# Substitutions in an antibody Fv against a Bacillota DUF1292 domain-containing protein

Target, the DUF1292 domain-containing protein: MKEDYGNDFVTIIDDEGNEFELELLDTIDYNGESYAAFLPTDMDEDDPDYGLILLNIVTDENGDELYESIDDDEKLEQVHQMFLTIFEAEADDEE

Starting Fv, numbered sequentially along each chain: VH: QVQLVQSGAEVKKPGSSVKVSCKASGGTFSNSLFSWVRQAPGQGLEWMGGILAFSGTTNYAQKFQGRVTITADESTSTAYMELSSLRSEDTAVYYCARFDLWKLVRFFWGQGTLVTVSS VL: DIVMTQSPDSLAVSLGERATINCKSSQSLSESSRLAHYLAWYQQKPGQPPKLLIYWTSRRASGVPDRFSGSGSGTDFTLTISSLQAEDVAVYYCQQMRGIRVTFGQGTKVEIK

Modelled complex:
Amino acid sequence: MKEDYGNDFVTIIDDEGNEFELELLDTIDYNGESYAAFLPTDMDEDDPDYGLILLNIVTDENGDELYESIDDDEKLEQVHQMFLTIFEAEADDEE
Amino acid sequence: QVQLVQSGAEVKKPGSSVKVSCKASGGTFSNSLFSWVRQAPGQGLEWMGGILAFSGTTNYAQKFQGRVTITADESTSTAYMELSSLRSEDTAVYYCARFDLWKLVRFFWGQGTLVTVSS
Amino acid sequence: DIVMTQSPDSLAVSLGERATINCKSSQSLSESSRLAHYLAWYQQKPGQPPKLLIYWTSRRASGVPDRFSGSGSGTDFTLTISSLQAEDVAVYYCQQMRGIRVTFGQGTKVEIK
């Protein structure tokens, strides 16, 4: 069951006007830039286009967050690696 | 599309070691978290440990620390689990499971490998 | 390690009635990055590998009937089967993942009353 609790879910509109609901998983700050990791909420997980969606976070003049695509493939892979490093860092105390 | 094929069943003596292989196909090997999970007859699922393929970083369940070694070989797209100092209570089906770090949906499970430890 | 404790250990439910399985973690699964906190529910029938029902706490996997739902946060998580069917007789496991580390609940056997 999906629940909309404020800023955990974001709706993105593509260039064709299609709406996509995304679930926010995490954000990361690196070298003065901010990124967000999302999963689609309206897509079957077996869809070949399904996967982690990584976006830049920018702030508009009103203080509202705006999400921008990461068009450079090298940058996209770099951002993915940043999130993977966080994944490694979430170990139990007993380790 | 994603498939994991494990090595065949083994019969082992107490005190010996077993090494189970898990050949992965489909997807990008380096984007994977591999886990090893076992299930003794009539018992629940028991996580043994895992490895992040891109870095080789491993973690082991406390129960198996010192007896289990997990490795991954990108050149052959194969993950391995070796369990040493086998005892009769290590008789179980051993599963490898792969979690894609670009999709974050599920572990895909191998078919399982029966290891029987018998004196 | 994070301990996952399921309740009950076994459950007998009449056909068409609701089955509820609880899973409690020894530590909160919402203290840090949500990316590192993964909670899933599996169904397992004899002689078969586990089958994913629910991932990310409440997302139903493809092909899983609408009668299955998951919920929870923090330390308390629930799998609900709204109207039990004969094919739902199985053992159910919760599973958490924090970083690399995974733990399973001990399992809950669901039977027809």
């Amino acid at each position: 069951m999906k629940e909309d609790y404020g800023n955990d879910f974001v709706t993105i509109i593509d260039d064709e006007g299609n709406e996509f609901e995304l679930e926010l998983l995490d954000t990361i700050d690196y070298n003065g830039e901010s990124y967000a990791a999302f999963l689609p909420t309206d897509m079957d997980e077996d869809d070949p286009d399904y996967g982690l969606i990584l976006l830049n976070i920018v702030t508009d003049e009103n203080g509202d967050e705006l999400y921008e695509s990461i068009d450079d493939d090298e940058k996209l892979e770099q951002v993915h690696q940043m999130f993977l490093t966080i994944f490694e860092a979430e170990a139990d105390d007993e380790e | 599309q994603v498939q994991l094929v494990q090595s065949g069943a083994e019969v082992k003596k107490p005190g010996s070691s077993v090494k189970v292989s898990c050949k992965a196909s489909g997807g990008t090997f380096s984007n994977s978290l591999f886990s090893w999970v076992r299930q003794a007859p009539g018992q629940g699922l028991e996580w043994m440990g895992g490895i992040l393929a891109f870095s080789g970083t491993t973690n082991y369940a406390q129960k198996f620390q010192g007896r289990v070694t997990i490795t991954a070989d990108e050149s052959t797209s194969t993950a391995y689990m070796e369990l040493s100092s086998l005892r009769s209570e290590d008789t179980a089906v051993y599963y490898c499971a792969r979690f894609d770090l670009w999709k974050l949906v599920r572990f895909f499970w191998g078919q399982g490998t029966l290891v029987t430890v018998s004196s | 390690d994070i301990v996952m404790t399921q309740s009950p250990d076994s459950l007998a439910v009449s056909l068409g009635e609701r089955a509820t399985i609880n899973c409690k973690s020894s530590q909160s699964l919402s203290e840090s990055s949500r990316l590192a906190h993964y909670l899933a529910w599996y169904q397992q029938k004899p002689g078969q590998p586990p089958k994913l029902l629910i991932y990310w706490t409440s997302r139903r996997a493809s092909g899983v009937p609408d009668r299955f739902s998951g919920s929870g946060s923090g330390t308390d998580f629930t799998l609900t089967i709204s109207s039990l069917q004969a094919e739902d007789v199985a053992v159910y496991y919760c599973q958490q993942m924090r970083g690399i580390r995974v733990t399973f609940g001990q399992g809950t056997k669901v039977e027809i009353k």

All structures were predicted, and every verdict on binding was computed from them rather than measured.

## VH V105H + VL A61N

VH V105 in CDR-H3 rested against target E45 and Y50, while VL A61 in CDR-L2 grazed E45. By the model, the double mutant was far less likely to bind than the start. It could not be placed reliably, so neither new contacts nor a responsible substitution could be identified.

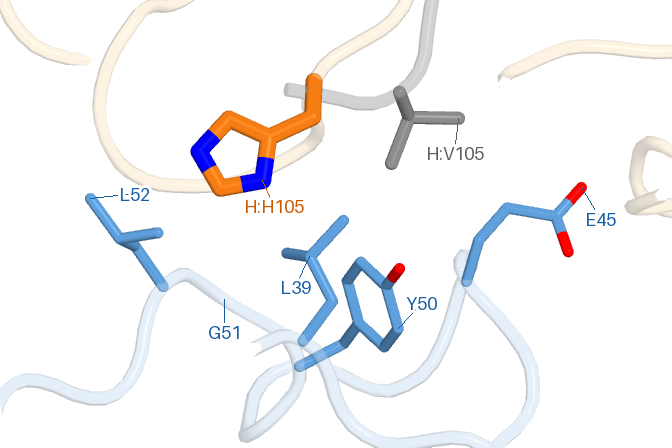
VH V105H is overlaid on the earlier pose, with the old side chain gray, the new one orange, and target L39, E45, Y50 and L52 blue. In every panel, a dashed line is a polar contact in that particular model; the text follows the consensus of the predictions, so the two can differ.

## VL A61L

Leucine replaced the alanine that skimmed target E45. The predicted likelihood of binding hardly moved, and the start remained the working design. Leucine packed against E45, which gained hydrogen bonds from VL Y55 and S62 but lost its salt bridge to VH R106. Gains and losses may have cancelled.

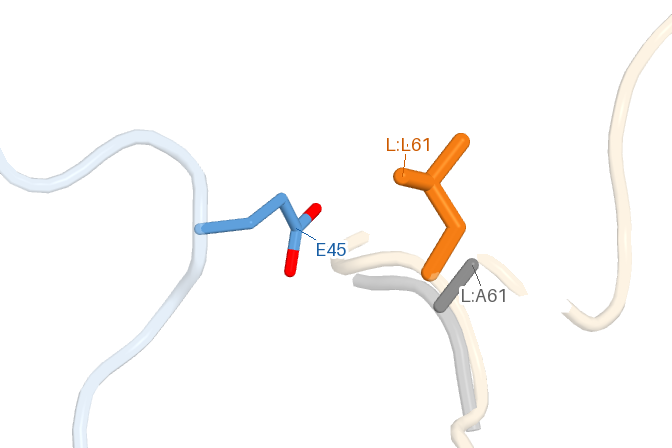
VL A61L is shown beside target E45.

## VH W102E

This CDR-H3 tryptophan lay against target L54, L76 and H80, hydrogen-bonded to H80, and paired backbones with target L52. The model judged the mutant less likely to bind. Glutamate kept only the backbone pairing, probably because a small charged group could not replace a broad ring on this largely hydrophobic patch.

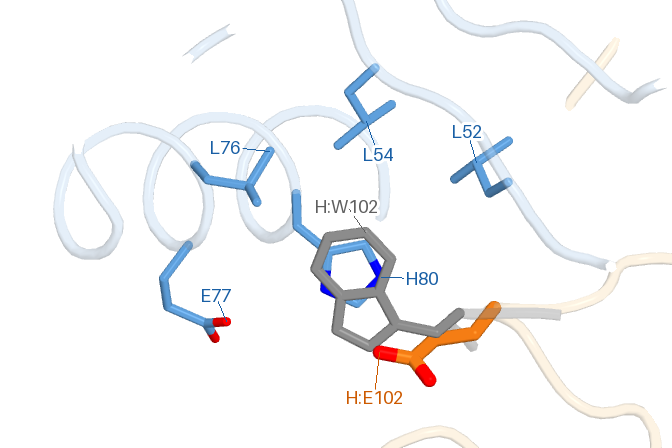
VH W102E is shown with target L52, L54, L76 and H80.

## VL R59G + VL R101Y

VL R59 in CDR-L2 formed a salt bridge with target E23 and hydrogen bonds to Y50 and the P40 backbone. VL R101 in CDR-L3 paired with target D92. Replacing both made binding less likely in the model. Neither new residue held a steady contact, suggesting a cost to removing positive charge opposite this acidic target, though the two effects were not separated.

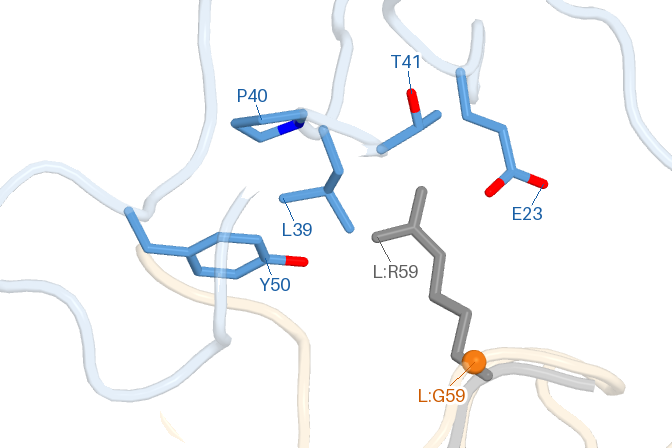
VL R59G is shown with target E23, P40 and Y50.

## VH L104K

VH L104 in CDR-H3 packed against target L39 and L52. With lysine, the design was predicted to be about as likely to bind, and leucine stayed. Lysine reached the backbone of target E45 while VH V105 took over contact with target L39, which may have compensated.

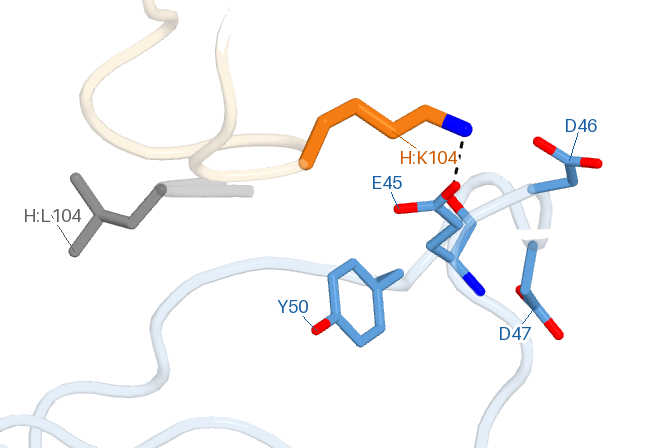
VH L104K is shown near target E45, D46 and Y50, with the old binder overlaid on the new pose.

## VH L52V

VH L52 in CDR-H2 leaned on target F87 and E88. Shortening it left the mutant less likely to bind, by the model. Valine only brushed E88 and apparently lacked the necessary reach. VH W102 and K103 also lost hydrogen bonds to the target.

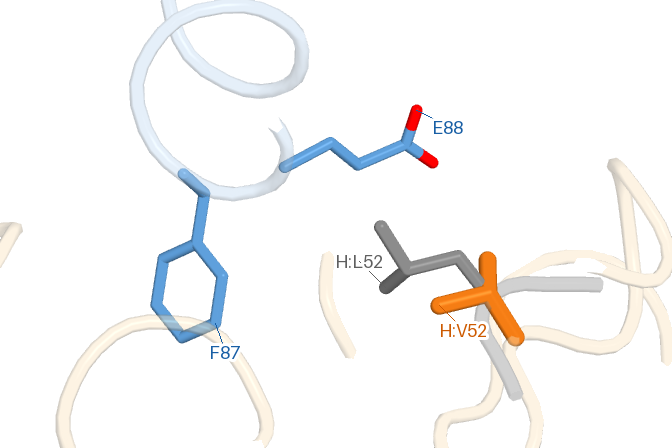
VH L52V is shown with target F87 and E88.

## VL L35W + VL L39F

In CDR-L1, VL L35 touched target L25 and F83, while VL L39 had no consistent target contact. The model found this mutant more likely to bind, and it became the working design. Tryptophan spread across target D26, L52, F83, I86 and F87 and hydrogen-bonded to the F83 backbone. VL F39 stayed out of contact. Fuller coverage of a hydrophobic surface was a plausible cause, but neither substitution was tested alone.

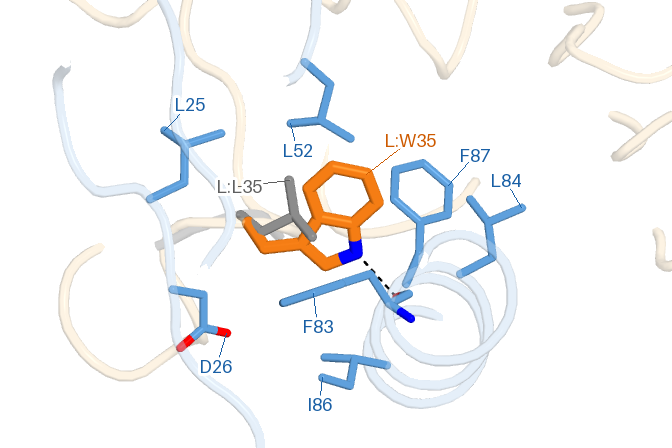
VL L35W is shown among target L25, D26, L52, F83, I86 and F87.

## VH R106K + VL Y55N

VH R106 in CDR-H3 now formed salt bridges with target E45 and D46, and framework residue VL Y55 lay against E45. Predicted binding became less likely, and the pair was dropped. Lysine kept the E45 bridge but not the D46 one, asparagine lost contact, and VH W102 lost its hydrogen bonds. Either the looser hold on the acidic loop or the shift in CDR-H3 could have mattered.

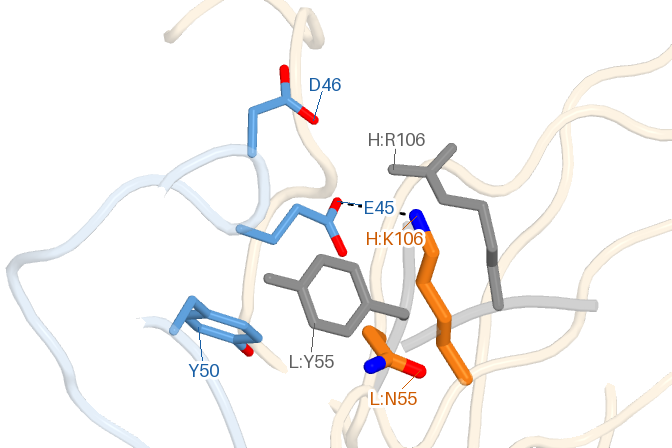
VH R106K + VL Y55N is shown with target E45, D46 and Y50.

## VL Y55E + VL R59K

VL Y55 touched target E45, and VL R59 linked target E23, P40 and Y50. This mutant was far less likely to bind, according to the model, which found no dependable pose. Glutamate may have repelled E45, and lysine may have failed to reproduce arginine's spread of hydrogen bonds.

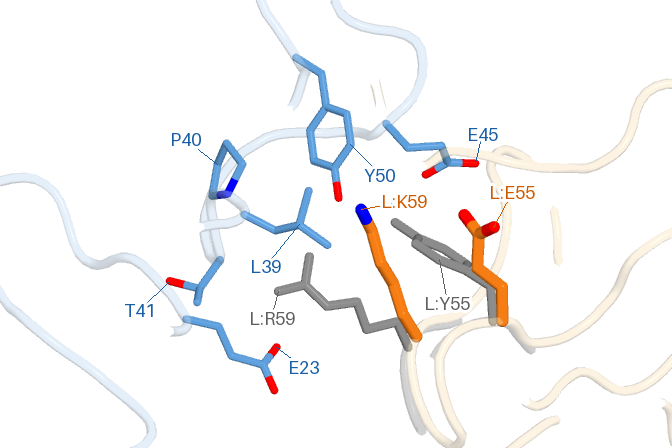
VL Y55E + VL R59K is overlaid on the earlier pose beside target E23, P40, E45 and Y50.

## VH F54Y + VH W102F

VH F54 in CDR-H2 touched target L84, while VH W102 covered target L52, L54, L76 and H80. Although both positions stayed aromatic, the model rated binding far less likely. Tyrosine hydrogen-bonded to target E88. Phenylalanine packed against target H80 and L84 but lost the tryptophan's other packing and its H80 hydrogen bond. The smaller ring was a reasonable suspect given VH W102E, but was not isolated.

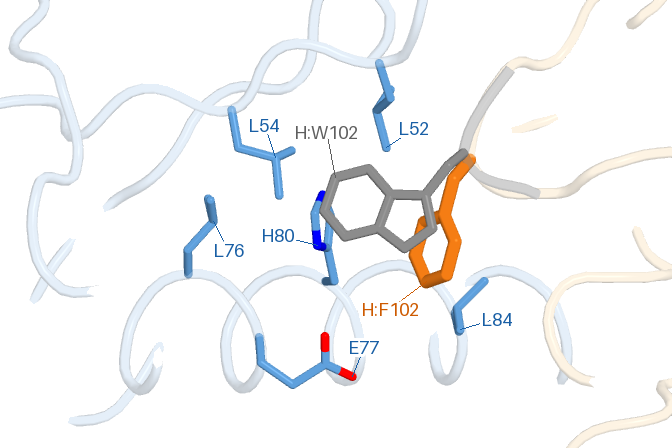
VH W102F is shown with target L52, L54, L76, H80 and L84.

## VL S62M + VL R101N

VL S62 in CDR-L2 hydrogen-bonded to target D44 and D46 and, through its backbone, to E45. VL R101 now formed a salt bridge with target E94. The modelled likelihood of binding was essentially unchanged, and neither substitution was kept. Methionine retained the backbone bond and packed against D44 and E45, while asparagine still touched E94. The lost polar contacts therefore seemed replaceable.

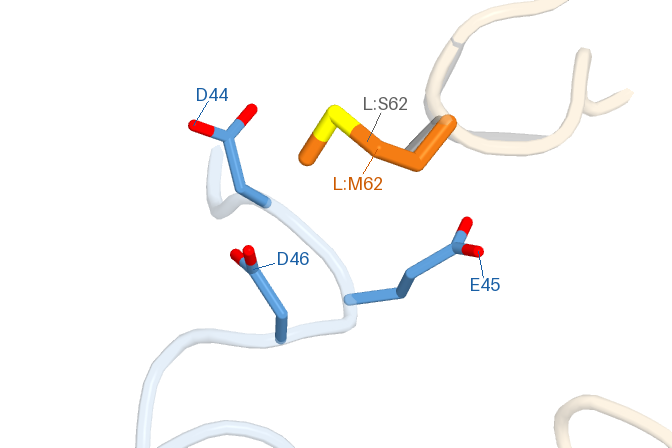
VL S62M is shown with target D44, E45 and D46.

## VH F54L

Leucine replaced the CDR-H2 ring that rested on target L84. This mutant was more likely to bind, by the model, and became the working design. Leucine only lightly touched target Q81 and L84, and VH L104 gained packing against target L39. These contacts did not clearly explain the gain.

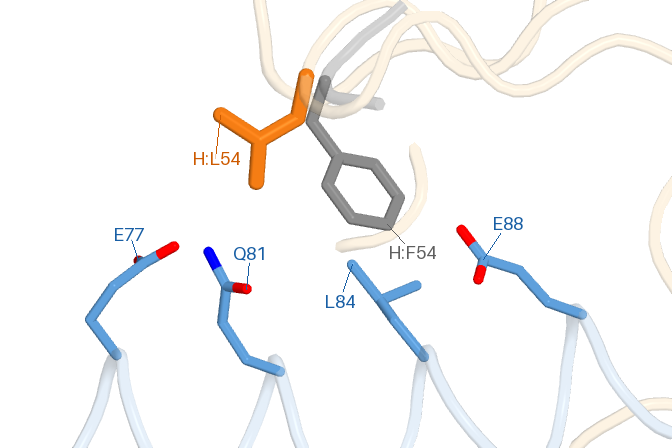
VH F54L is shown with target E77, Q81, L84 and E88.

## VH L101M + VL R101H

VH L101 in CDR-H3 packed against target L84 and F87, with a backbone hydrogen bond to H80. VL R101 touched target A91 and formed salt bridges with E94 and E95. The model rated the pair more likely to bind, and both joined the working design. Methionine preserved leucine's contacts, while histidine kept only packing against E94. New hydrogen bonds from VH K103 to target P48 and from VL R34 to target N7 and L25 may have helped, but neither substitution could be credited individually.

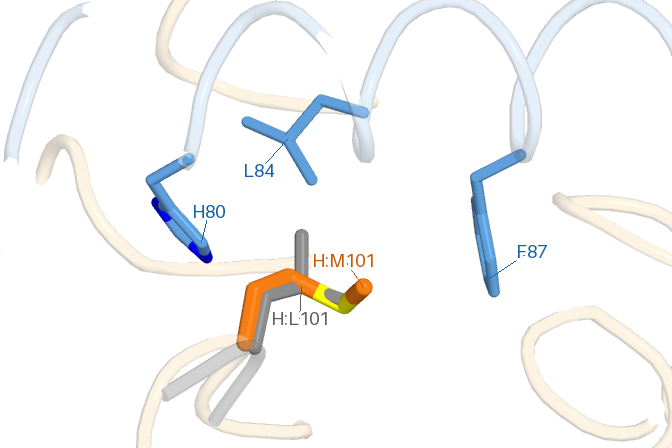
VH L101M is shown with target H80, L84 and F87.

## VL Y38W

VL Y38 in CDR-L1 had no lasting contact with the target. Tryptophan made binding less likely in the prediction and was not retained. It made no steady contact either, but VL R34 lost its backbone pairing with target L25, suggesting that the bulkier ring disturbed CDR-L1.

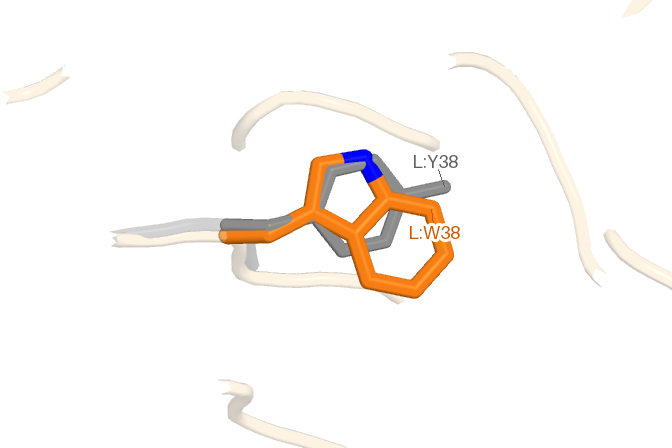
VL Y38W is shown with no target residue near enough to draw.

## VH K103G

VH K103 in CDR-H3 hydrogen-bonded to the backbone of target P48 and Y50. Without its side chain, the design was far less likely to bind, by the model. Glycine paired backbones with target L52, while VH M101 and W102 lost their hydrogen bonds to target H80. Losing the lysine's hold and adding flexibility probably unsettled the loop.

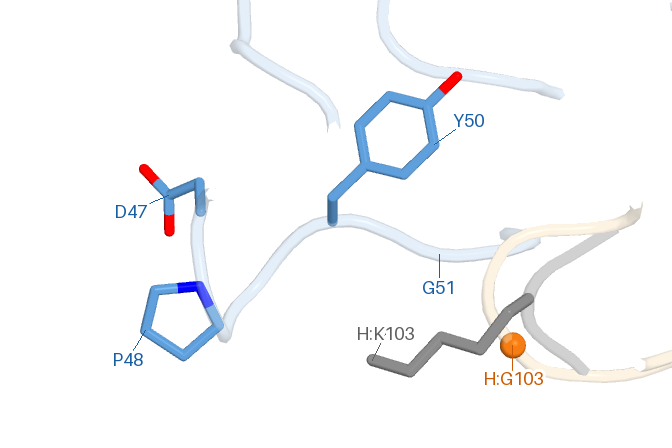
VH K103G is shown with target D47, P48, Y50 and G51.

## VL S32R

VL S32 in CDR-L1 made glancing contact with target D26. Arginine left the predicted likelihood of binding about level and was not adopted. It merely brushed target E90, so its charge apparently found little use.

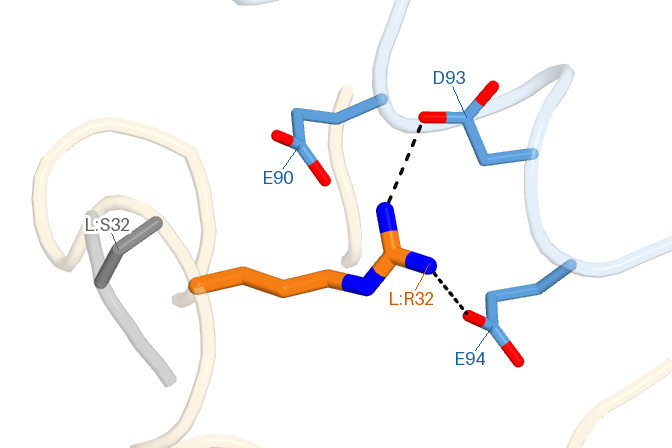
VL S32R is shown with target E90, D93 and E94.

## VL S32R + VL Y38W

This mutant replaced both the serine beside target D26 and the tyrosine that lacked steady contact. The model found it less likely to bind than the working design. Arginine now formed a salt bridge with target E90 and the new tryptophan grazed F87, but VL W35 lost its packing against target D26. The single mutants pointed to VL Y38W as the liability, one the salt bridge did not offset.

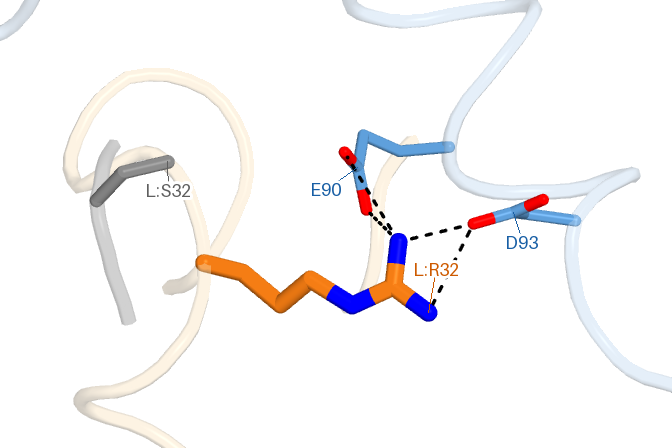
VL S32R is shown near target E90 and D93, with the old binder overlaid on the new pose.

## VH F54L + VH L101M + VL L35W + VL L39F + VL R101H

The best design carried these substitutions. Its interface was confidently predicted, and by the model it was far more likely to bind than the start.

Final Fv: VH: QVQLVQSGAEVKKPGSSVKVSCKASGGTFSNSLFSWVRQAPGQGLEWMGGILALSGTTNYAQKFQGRVTITADESTSTAYMELSSLRSEDTAVYYCARFDMWKLVRFFWGQGTLVTVSS VL: DIVMTQSPDSLAVSLGERATINCKSSQSLSESSRWAHYFAWYQQKPGQPPKLLIYWTSRRASGVPDRFSGSGSGTDFTLTISSLQAEDVAVYYCQQMRGIHVTFGQGTKVEIK

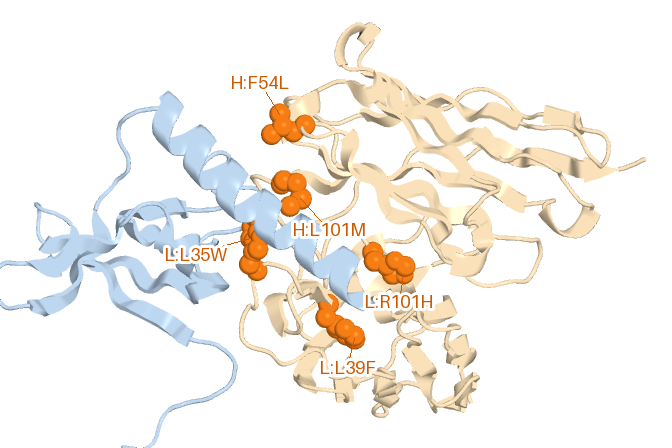
The final complex is shown with the target pale blue, the binder pale orange and the substituted side chains as orange spheres.

The predictions favored hydrophobic coverage of the target's helical face and nearby leucines. Tryptophan suited VH 102, against target L54, L76 and H80. Tryptophan at VL 35 and methionine at VH 101, each introduced with another substitution, together covered target F83, L84, I86 and F87. Leucine was preferred to valine at VH 52 and to phenylalanine at VH 54.

Around that core, the favored designs kept long basic side chains: VH K103 toward the target P48 and Y50 backbone, VH R106 toward target E45, and VL R34 and R59 toward target E23. They also kept VH V105 and VL Y55 against target E45.

The predictions argued against shrinking VH W102, placing glycine at VH 103 or enlarging VL Y38 to tryptophan. On evidence from double mutants only, they also discouraged replacing VL R59 or Y55. An added salt bridge at the rim was not enough to make predicted binding more likely.